# Mutating a nanobody against Prophage P1 protein 11

The target was Prophage P1 protein 11, a phage transcription regulator from Bacilli, possibly represented here by a single domain: MNHSELIVNRMYEYMREQNITLNRLADLSGITASTLSNIVNRNSVPKADTLYKICIGLNISLTEFFNFPPYNEVKKD

The starting binder was a 118-residue nanobody (VHH): QVKLEESGGGLVQAGGSLRLSCAASGSTSSILYMGWFRQAPGKEREFVADINWLTGKKYYADSVKGRFTIYRDNYKNTVYLQMNSLKPEDTAVYYCNAFVPRGELDYWGQGTQVTVSS

Here is the predicted structure of the unmutated complex.
């Protein structure tokens, strides 16, 4: 699984828990809907500043967002 | 794009067990959740259980917790629902569902009838 897919899956897990749409997340994050759409639909890996804004929109930290494998471990096989 | 085929439904006495299967084919690499909804006559379709295809995290409706178990086959794009301690109120058409984040698309099977007699 590539990094774009991992990030999108994690983002949708939080969206599901908060019952929010992609458009609502864009609004809460202060980024354009097209920016989020590119991340989801075109396998675009977001830059750290975009990820930070998404995490603000989800009301979580970058640390919590990435607290899952492989991002919470080092030197995986 | 994604096609879902359910099987395993049927008639069973109360207290009995059934196992449902759902095989996904087509463009399956983008599936995030795969699982089951059900619809009894005259009622809205309701969530039963699903599984995150990447992490394996499982979710259950309160009405089925402790009685139903969802799991996947690591070698196939197939999800199973083991239904134990069946009750007449579990009678419904069970629909397989797959969610794909790209385009926010839900895919549905044709449904399989589960009938639990008292």
């Amino acid at each position: 699984m590539n990094h774009s897919e991992l990030i999108v899956n994690r983002m949708y897990e939080y969206m599901r828990e908060q019952n929010i749409t992609l458009n609502r997340l864009a609004d809460l994050s202060g980024i354009t809907a097209s920016t989020l759409s590119n991340i989801v639909n075109r396998n675009s890996v977001p830059k750290a500043d975009t990820l930070y804004k998404i995490c603000i929109g989800l009301n979580i930290s970058l640390t919590e967002f990435f607290n899952f494998p492989p991002y919470n471990e080092v030197k995986k096989d | 794009q994604v096609k879902l085929e359910e099987s395993g439904g049927g008639l069973v006495q109360a207290g009995g067990s059934l196992r449902l299967s759902c095989a996904a084919s087509g463009s399956t690499s983008s599936i995030l959740y795969m699982g089951w909804f059900r619809q009894a006559p005259g009622k809205e379709r309701e969530f039963v259980a699903d599984i995150n295809w990447l992490t394996g995290k499982k979710y259950y409706a309160d009405s089925v917790k402790g009685r139903f178990t969802i799991y996947r086959d690591n070698y196939k794009n197939t999800v199973y629902l083991q239904m134990n301690s069946l009750k007449p109120e579990d009678t419904a058409v069970y629909y397989c569902n797959a969610f794909v984040p790209r385009g926010e698309l839900d895919y549905w099977g044709q449904g399989t009838q589960v009938t639990v007699s008292s």

Numbering runs sequentially along each chain and follows no antibody scheme. The site on the target was mostly helical, comprising Leu6, Val8, Asn9, Arg10, Tyr12, Glu13, Arg16 and Glu17 near the N terminus, along with Leu22, Val40 and Asn41. Met1 and Phe68 lay in loops.

All structures and binding outcomes here were computed, and none was measured at the bench. Each design was made from, and compared with, the best one so far, called the parent. The first parent was the starting nanobody, which could not be placed reliably on the target.

## 1. D50L and Y59R

The predicted affinity conferred by D50L and Y59R trailed that of the parent. Together they removed a negative charge from CDR2 and added a positive one. Neither binder had a dependable pose, so no contact explained the drop.

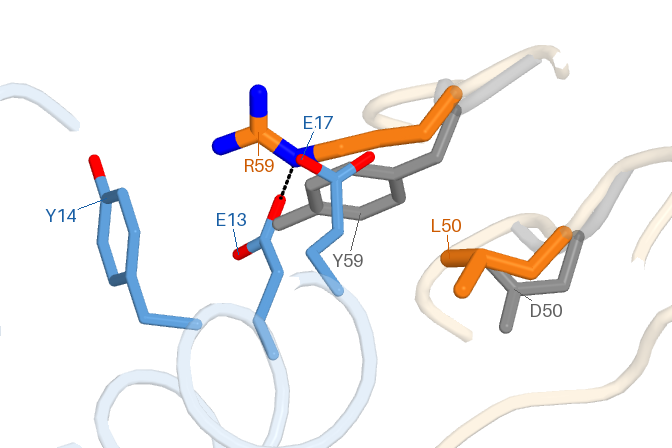
D50L and Y59R near target Glu13, Tyr14 and Glu17, with the old binder laid onto the new pose, old side chains in gray, new ones in orange and target residues in blue. Only one of the repeated predictions is pictured each time, with dashes for its possible hydrogen bonds; only those that persist from model to model count as bonds in the text.

## 2. L32I

The modelled effect of L32I on binding was detrimental. This CDR1 mutation kept the side chain's size and hydrophobicity but moved its branch closer to the backbone. The placement remained uncertain, leaving the cause unknown.

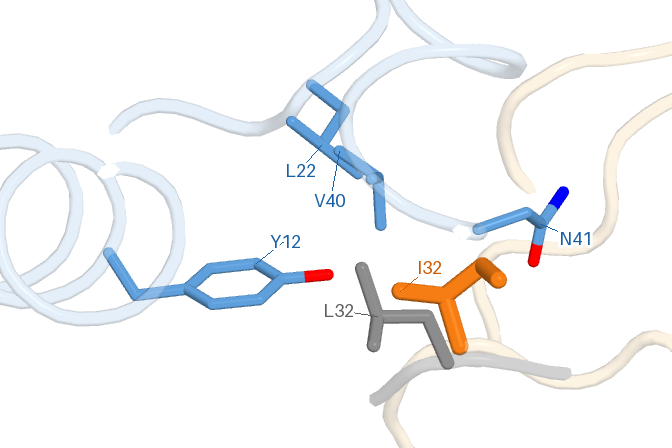
L32I near target Tyr12, Leu22, Val40 and Asn41, with the old binder laid onto the new pose.

## 3. R102H and G103S

The computed outcome of R102H and G103S was a loss of binding. CDR3 gave up a long, charged side chain and a flexible glycine, but without a settled pose neither mutation could be tied to the result.

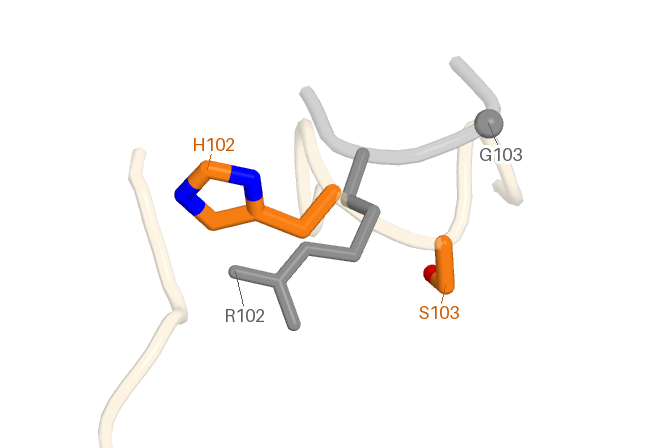
R102H and G103S, with the old binder laid onto the new pose and no target residue close enough to draw.

## 4. D50E and L54G

With D50E and L54G, predicted binding regressed from that of the parent. One lengthened an acidic side chain in CDR2 and the other removed a hydrophobic one. Again there were no trustworthy contacts to interpret.

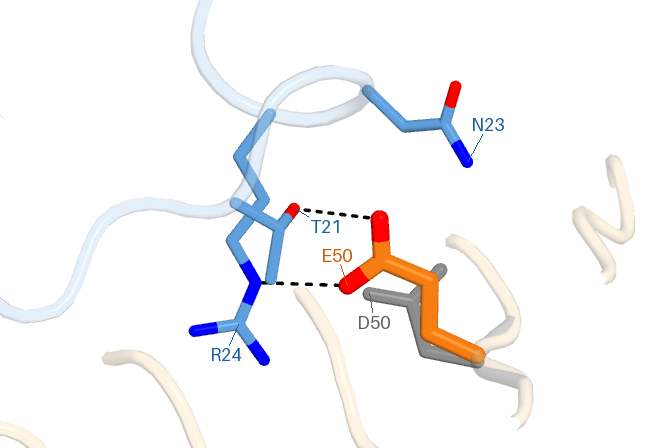
D50E near target Thr21, Asn23 and Arg24, with the old binder laid onto the new pose.

## 5. L54W

Introduced into the parent, L54W produced a large gain in predicted binding. With leucine at this CDR2 position the nanobody had no defined placement. With tryptophan it settled onto the target, and Trp54 lay against target Met1, Leu6, Asn9, Arg10 and Phe68.

An indole offers a broad, rigid face to hydrophobic side chains and to the aliphatic stem of an arginine. It probably covered enough of this patch to anchor the whole binder. This design became the parent.

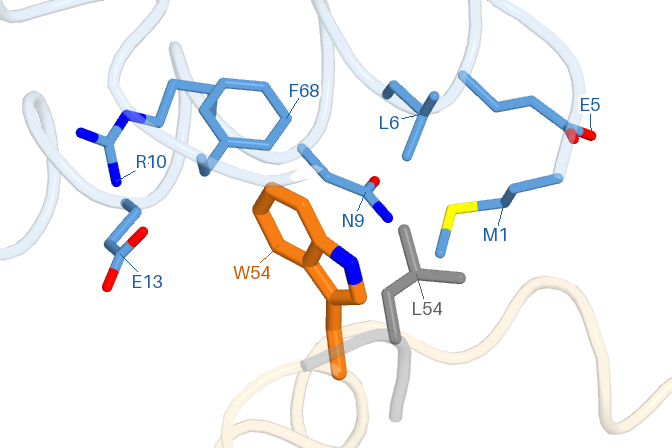
L54W among target Met1, Leu6, Asn9, Arg10 and Phe68.

## 6. R102H

R102H lowered the predicted affinity sharply. In the parent, Arg102 of CDR3 rested against target Asn41, whereas with histidine the complex lost its defined pose. A short, rigid ring may have fitted poorly where a flexible chain had lain, although so modest a contact hardly explained the size of the loss.

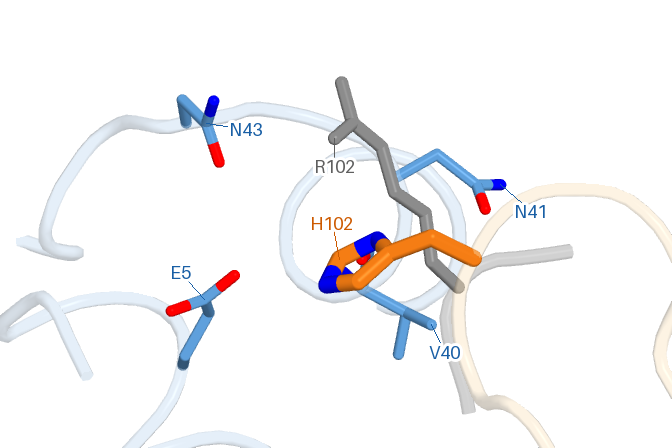
R102H near target Val40, Asn41 and Asn43, with the variant laid onto the earlier design's pose.

## 7. E104W

The affinity predicted for E104W fell far short of the parent's. Glu104 in CDR3 had hydrogen-bonded to target Tyr12 while lying against that residue and Leu22. The mutant could not be placed reliably. Tryptophan cannot accept a hydrogen bond as a carboxylate does, and its bulk may also have crowded this spot.

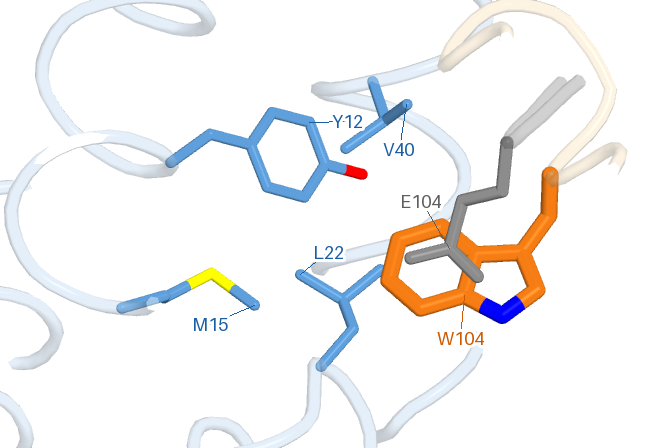
E104W beside target Tyr12, Met15, Leu22 and Val40.

## 8. L32N and D50Q

The effect of L32N and D50Q on modelled binding was strongly detrimental. The binder's Leu32 had nestled against target Asn9 and Tyr12, and its Asp50 had formed a salt bridge with target Arg16. The amides removed both a hydrophobic surface and a charge, and no dependable pose remained. Either mutation could have been responsible.

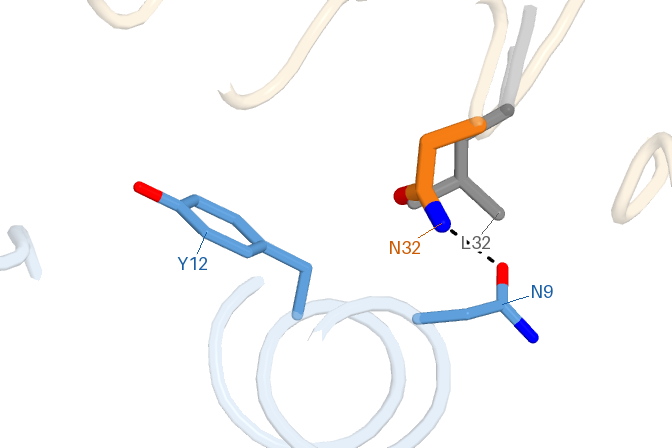
L32N beside target Asn9 and Tyr12.

## 9. D50N

The predicted outcome of D50N was a large loss of binding. Asparagine has nearly the shape of aspartate but is neutral, so it could not preserve the salt bridge to target Arg16, and the pose became uncertain. This suggested that the charge itself mattered, and that its removal could have been enough to account for design 8.

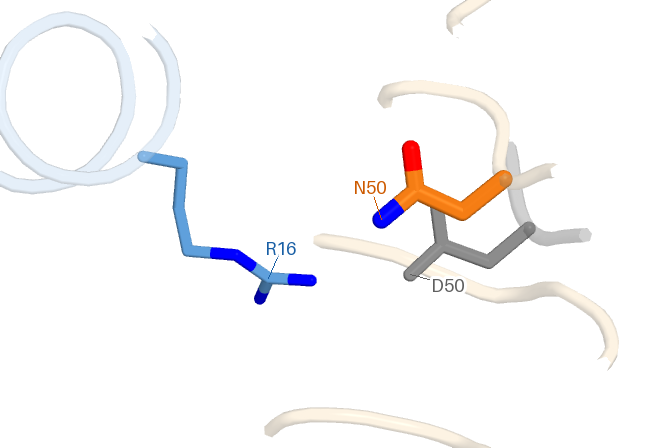
D50N beside target Arg16.

## 10. W54Y and T55G

W54Y with T55G was a steep regression in computed binding, and the placement was lost. Trp54 had covered the target patch around Leu6 and Phe68, while the binder's Thr55 only grazed target Glu13. Tyrosine's smaller, more polar ring was a plausible cause, but glycine could also have loosened CDR2, and the two were not tested separately.

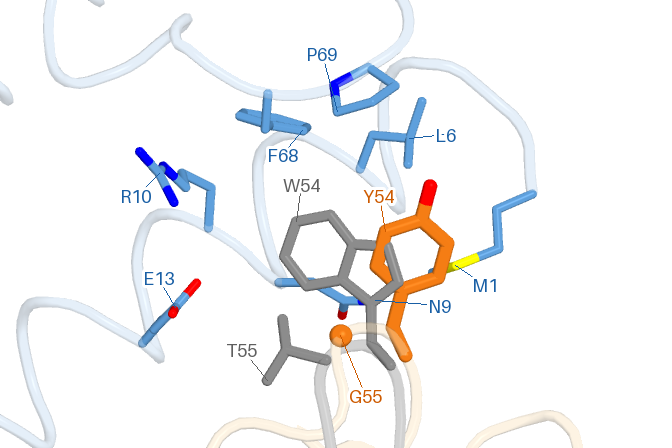
W54Y and T55G near target Met1, Leu6, Asn9, Arg10, Glu13 and Phe68.

## 11. Y59S and G103T

Y59S and G103T together produced a large loss in predicted binding. Tyr59 in CDR2 had leaned on target Arg16 and hydrogen-bonded to Glu17, and the backbone of Gly103 in CDR3 had hydrogen-bonded to target Asn41. The mutant had no reliable pose. Serine may have been too short to stand in for tyrosine, or the branched threonine may have strained the loop.

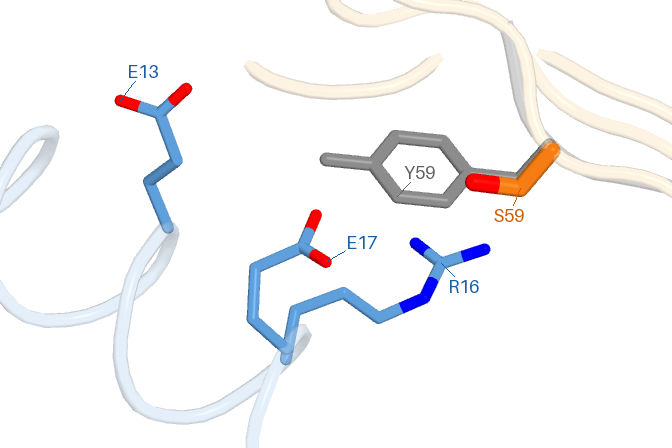
Y59S near target Glu13, Arg16 and Glu17, with the variant laid onto the earlier design's pose.

## 12. R102Q

R102Q raised the predicted affinity. Where arginine had simply rested against target Asn41, Gln102 made a hydrogen bond to the backbone of target Val40. Glutamine is flexible enough to aim its amide at a main-chain partner, and it may have reached a geometry that arginine and histidine could not. This design became the parent, carrying L54W and R102Q.

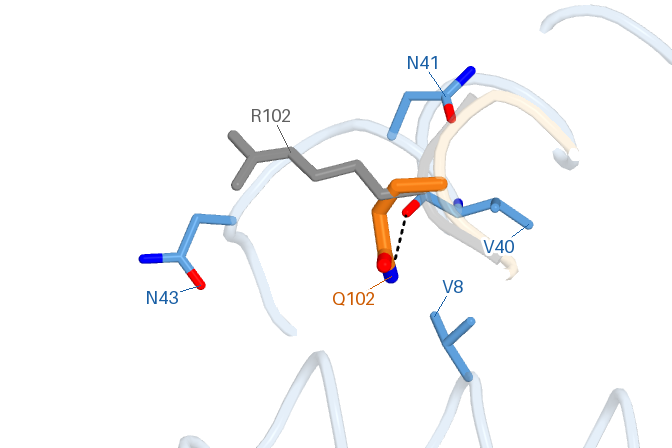
R102Q near target Val8, Val40, Asn41 and Asn43.

## 13. Y59L

The modelled affinity with Y59L trailed that of the parent. Leu59 made no consistent contact with the target, so the tyrosine's packing against Arg16 and its hydrogen bond to Glu17 were gone. The salt bridge from binder Lys57 to target Glu17 disappeared too, suggesting that Tyr59 had helped hold the glutamate in position.

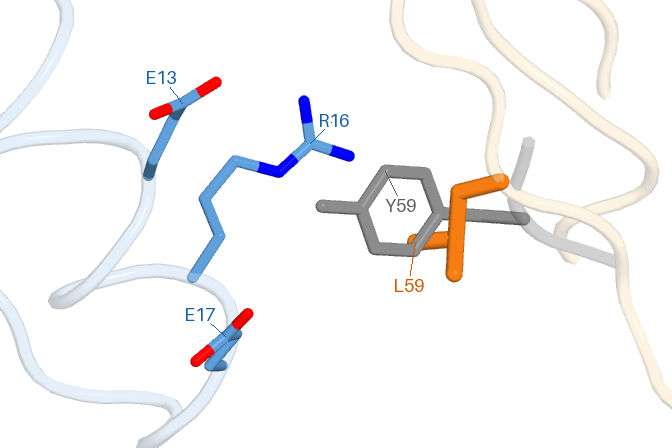
Y59L near target Glu13, Arg16 and Glu17.

## 14. Y33F

The effect of Y33F on predicted binding was essentially neutral. Tyr33 in CDR1 had lain against target Arg16, and Phe33 kept that contact while also touching target Tyr12. The hydroxyl appeared dispensable, but the added packing brought no clear benefit. The parent stayed unchanged.

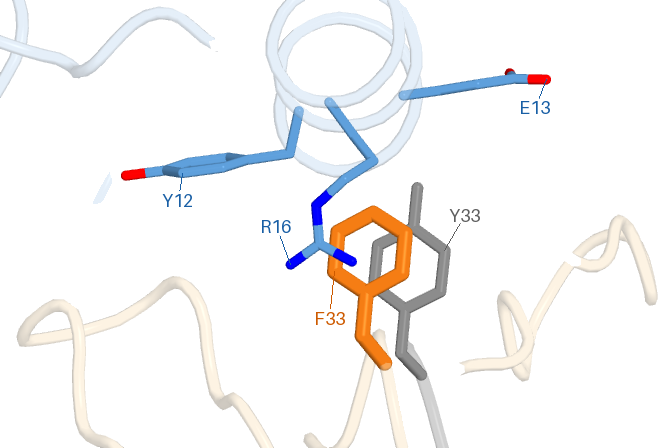
Y33F beside target Tyr12, Glu13 and Arg16.

## 15. Y59F

The computed outcome of Y59F was a large loss of binding. Phenylalanine kept the ring that had lain against target Arg16 but lacked the hydroxyl that bonded to Glu17, and the pose was no longer dependable. Both this mutation and Y59L pointed to the value of that hydrogen bond. The contacts did not explain why phenylalanine fared so much worse than leucine.

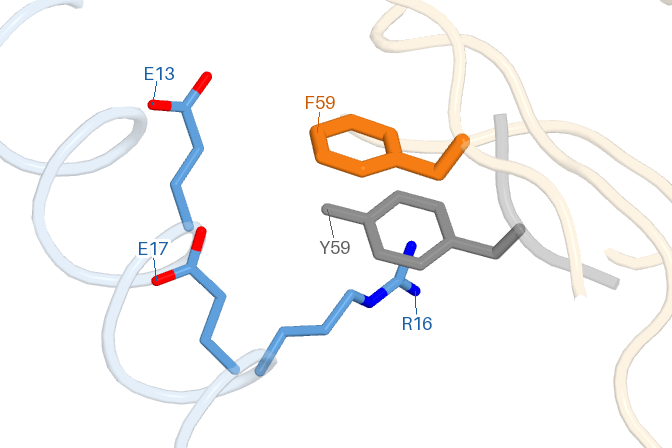
Y59F near target Glu13, Arg16 and Glu17.

## 16. Y33D and Y59D

With Y33D and Y59D, predicted binding regressed severely and the placement became uncertain. Both tyrosines had packed against target Arg16, and Tyr59 had also bonded to Glu17. Aspartate might seem a natural partner for arginine, but these mutations removed aromatic surface and probably brought negative charge close to target Glu13 and Glu17. Their individual effects could not be separated.

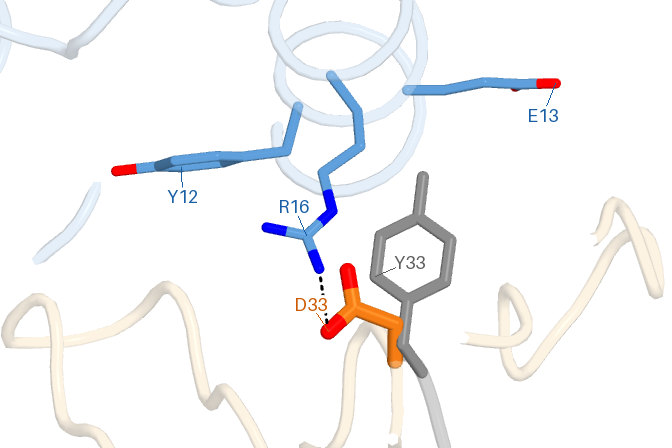
Y33D beside target Tyr12, Glu13 and Arg16.

## 17. Y33F and T55S

Introduced together, Y33F and T55S produced a gain in predicted binding. Phe33 again touched target Tyr12 as well as Arg16. Ser55 formed a hydrogen bond to target Glu13, which threonine had only brushed. Elsewhere in CDR2, Asn52 gained its own hydrogen bond to Glu13, and Tyr59 now packed against target Glu17.

Because Y33F alone had been neutral in the same parent, the gain probably came from T55S, by itself or in concert with Phe33. Losing the methyl group may have freed the hydroxyl to turn toward the glutamate. Both mutations were carried into the new parent.

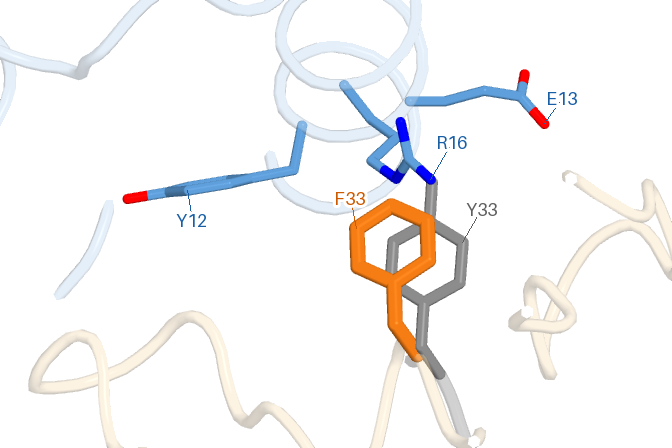
Y33F next to target Tyr12, Glu13 and Arg16.

## 18. G103N

G103N lowered the predicted affinity. Asn103 retained the backbone hydrogen bond to target Asn41 and added no new contact, so the contacts did not explain the decline. One possibility is that this part of CDR3 preferred a conformation more easily adopted by glycine.

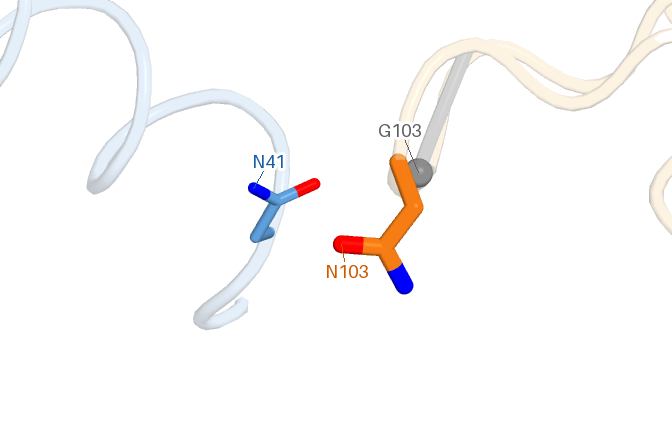
G103N beside target Asn41.

## 19. Q102L

The predicted affinity conferred by Q102L was below that of the parent. Leu102 lay against target Asn41 and Arg42, but its side chain could not replace the hydrogen bond to the Val40 backbone. Binder Glu104 left target Tyr12 and bonded instead to Ser37 and Asn41, while binder Asn52 lost its bond to target Glu13. The glutamine may therefore have helped keep the wider interface in register, and the new contacts apparently did not compensate.

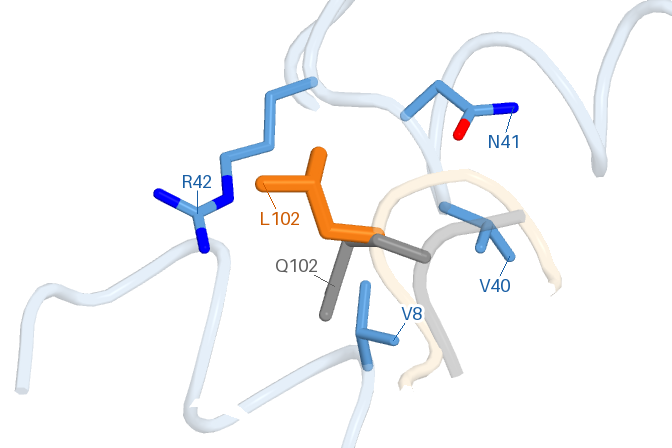
Q102L near target Val8, Val40, Asn41 and Arg42.

## The final design

The best binder was design 17, carrying Y33F, L54W, T55S and R102Q. It had a well-defined modelled interface and was predicted to bind far better than the starting nanobody.

Its sequence was: QVKLEESGGGLVQAGGSLRLSCAASGSTSSILFMGWFRQAPGKEREFVADINWWSGKKYYADSVKGRFTIYRDNYKNTVYLQMNSLKPEDTAVYYCNAFVPQGELDYWGQGTQVTVSS

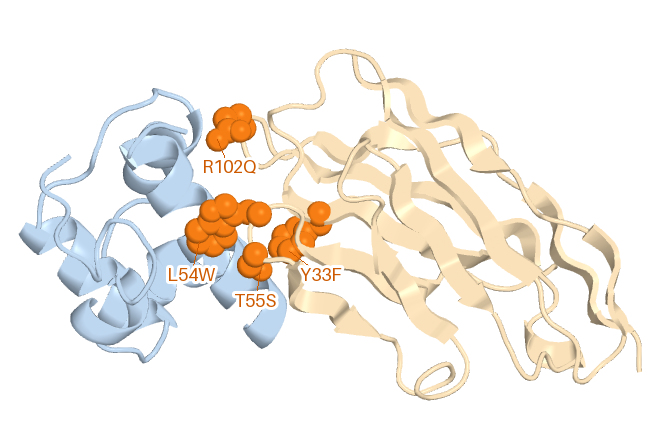
The final complex, with the target in pale blue, the binder in pale orange and side chains that differ from the start as orange spheres.

## What this target wants from a binder

Above all, the predictions favored tryptophan at binder position 54, covering target Met1, Leu6, Asn9, Arg10 and Phe68. They also favored a negative charge at position 50 opposite target Arg16, which was flanked by the binder's Phe33, Tyr59 and framework Phe47. Either tyrosine or phenylalanine served at position 33.

The target's glutamates were best met by hydrogen-bond donors and a positive charge. Binder Asn52 and Ser55 engaged Glu13, while Tyr59 and Lys57 engaged Glu17. Target Tyr12 was surrounded by the binder's hydrophobic Leu32, Phe33, Phe99 and Pro101, with Glu104 bonding to it. In CDR3, glutamine at 102 and glycine at 103 were preferred, bonding to the target's Val40 backbone and Asn41 respectively. Phe47, Asn52, Lys57, Phe99 and Pro101 were never mutated, so their roles rested on modelled contacts alone.

The predictions argued against neutralizing Asp50, removing the hydroxyl of Tyr59, putting tryptophan at 104, placing histidine or leucine at 102, or giving Gly103 a side chain. Hydrophobic bulk was favored at the patch around target Leu6 and Phe68, but every mutation that removed one of the binder's salt bridges or side-chain hydrogen bonds to the target was predicted to weaken binding.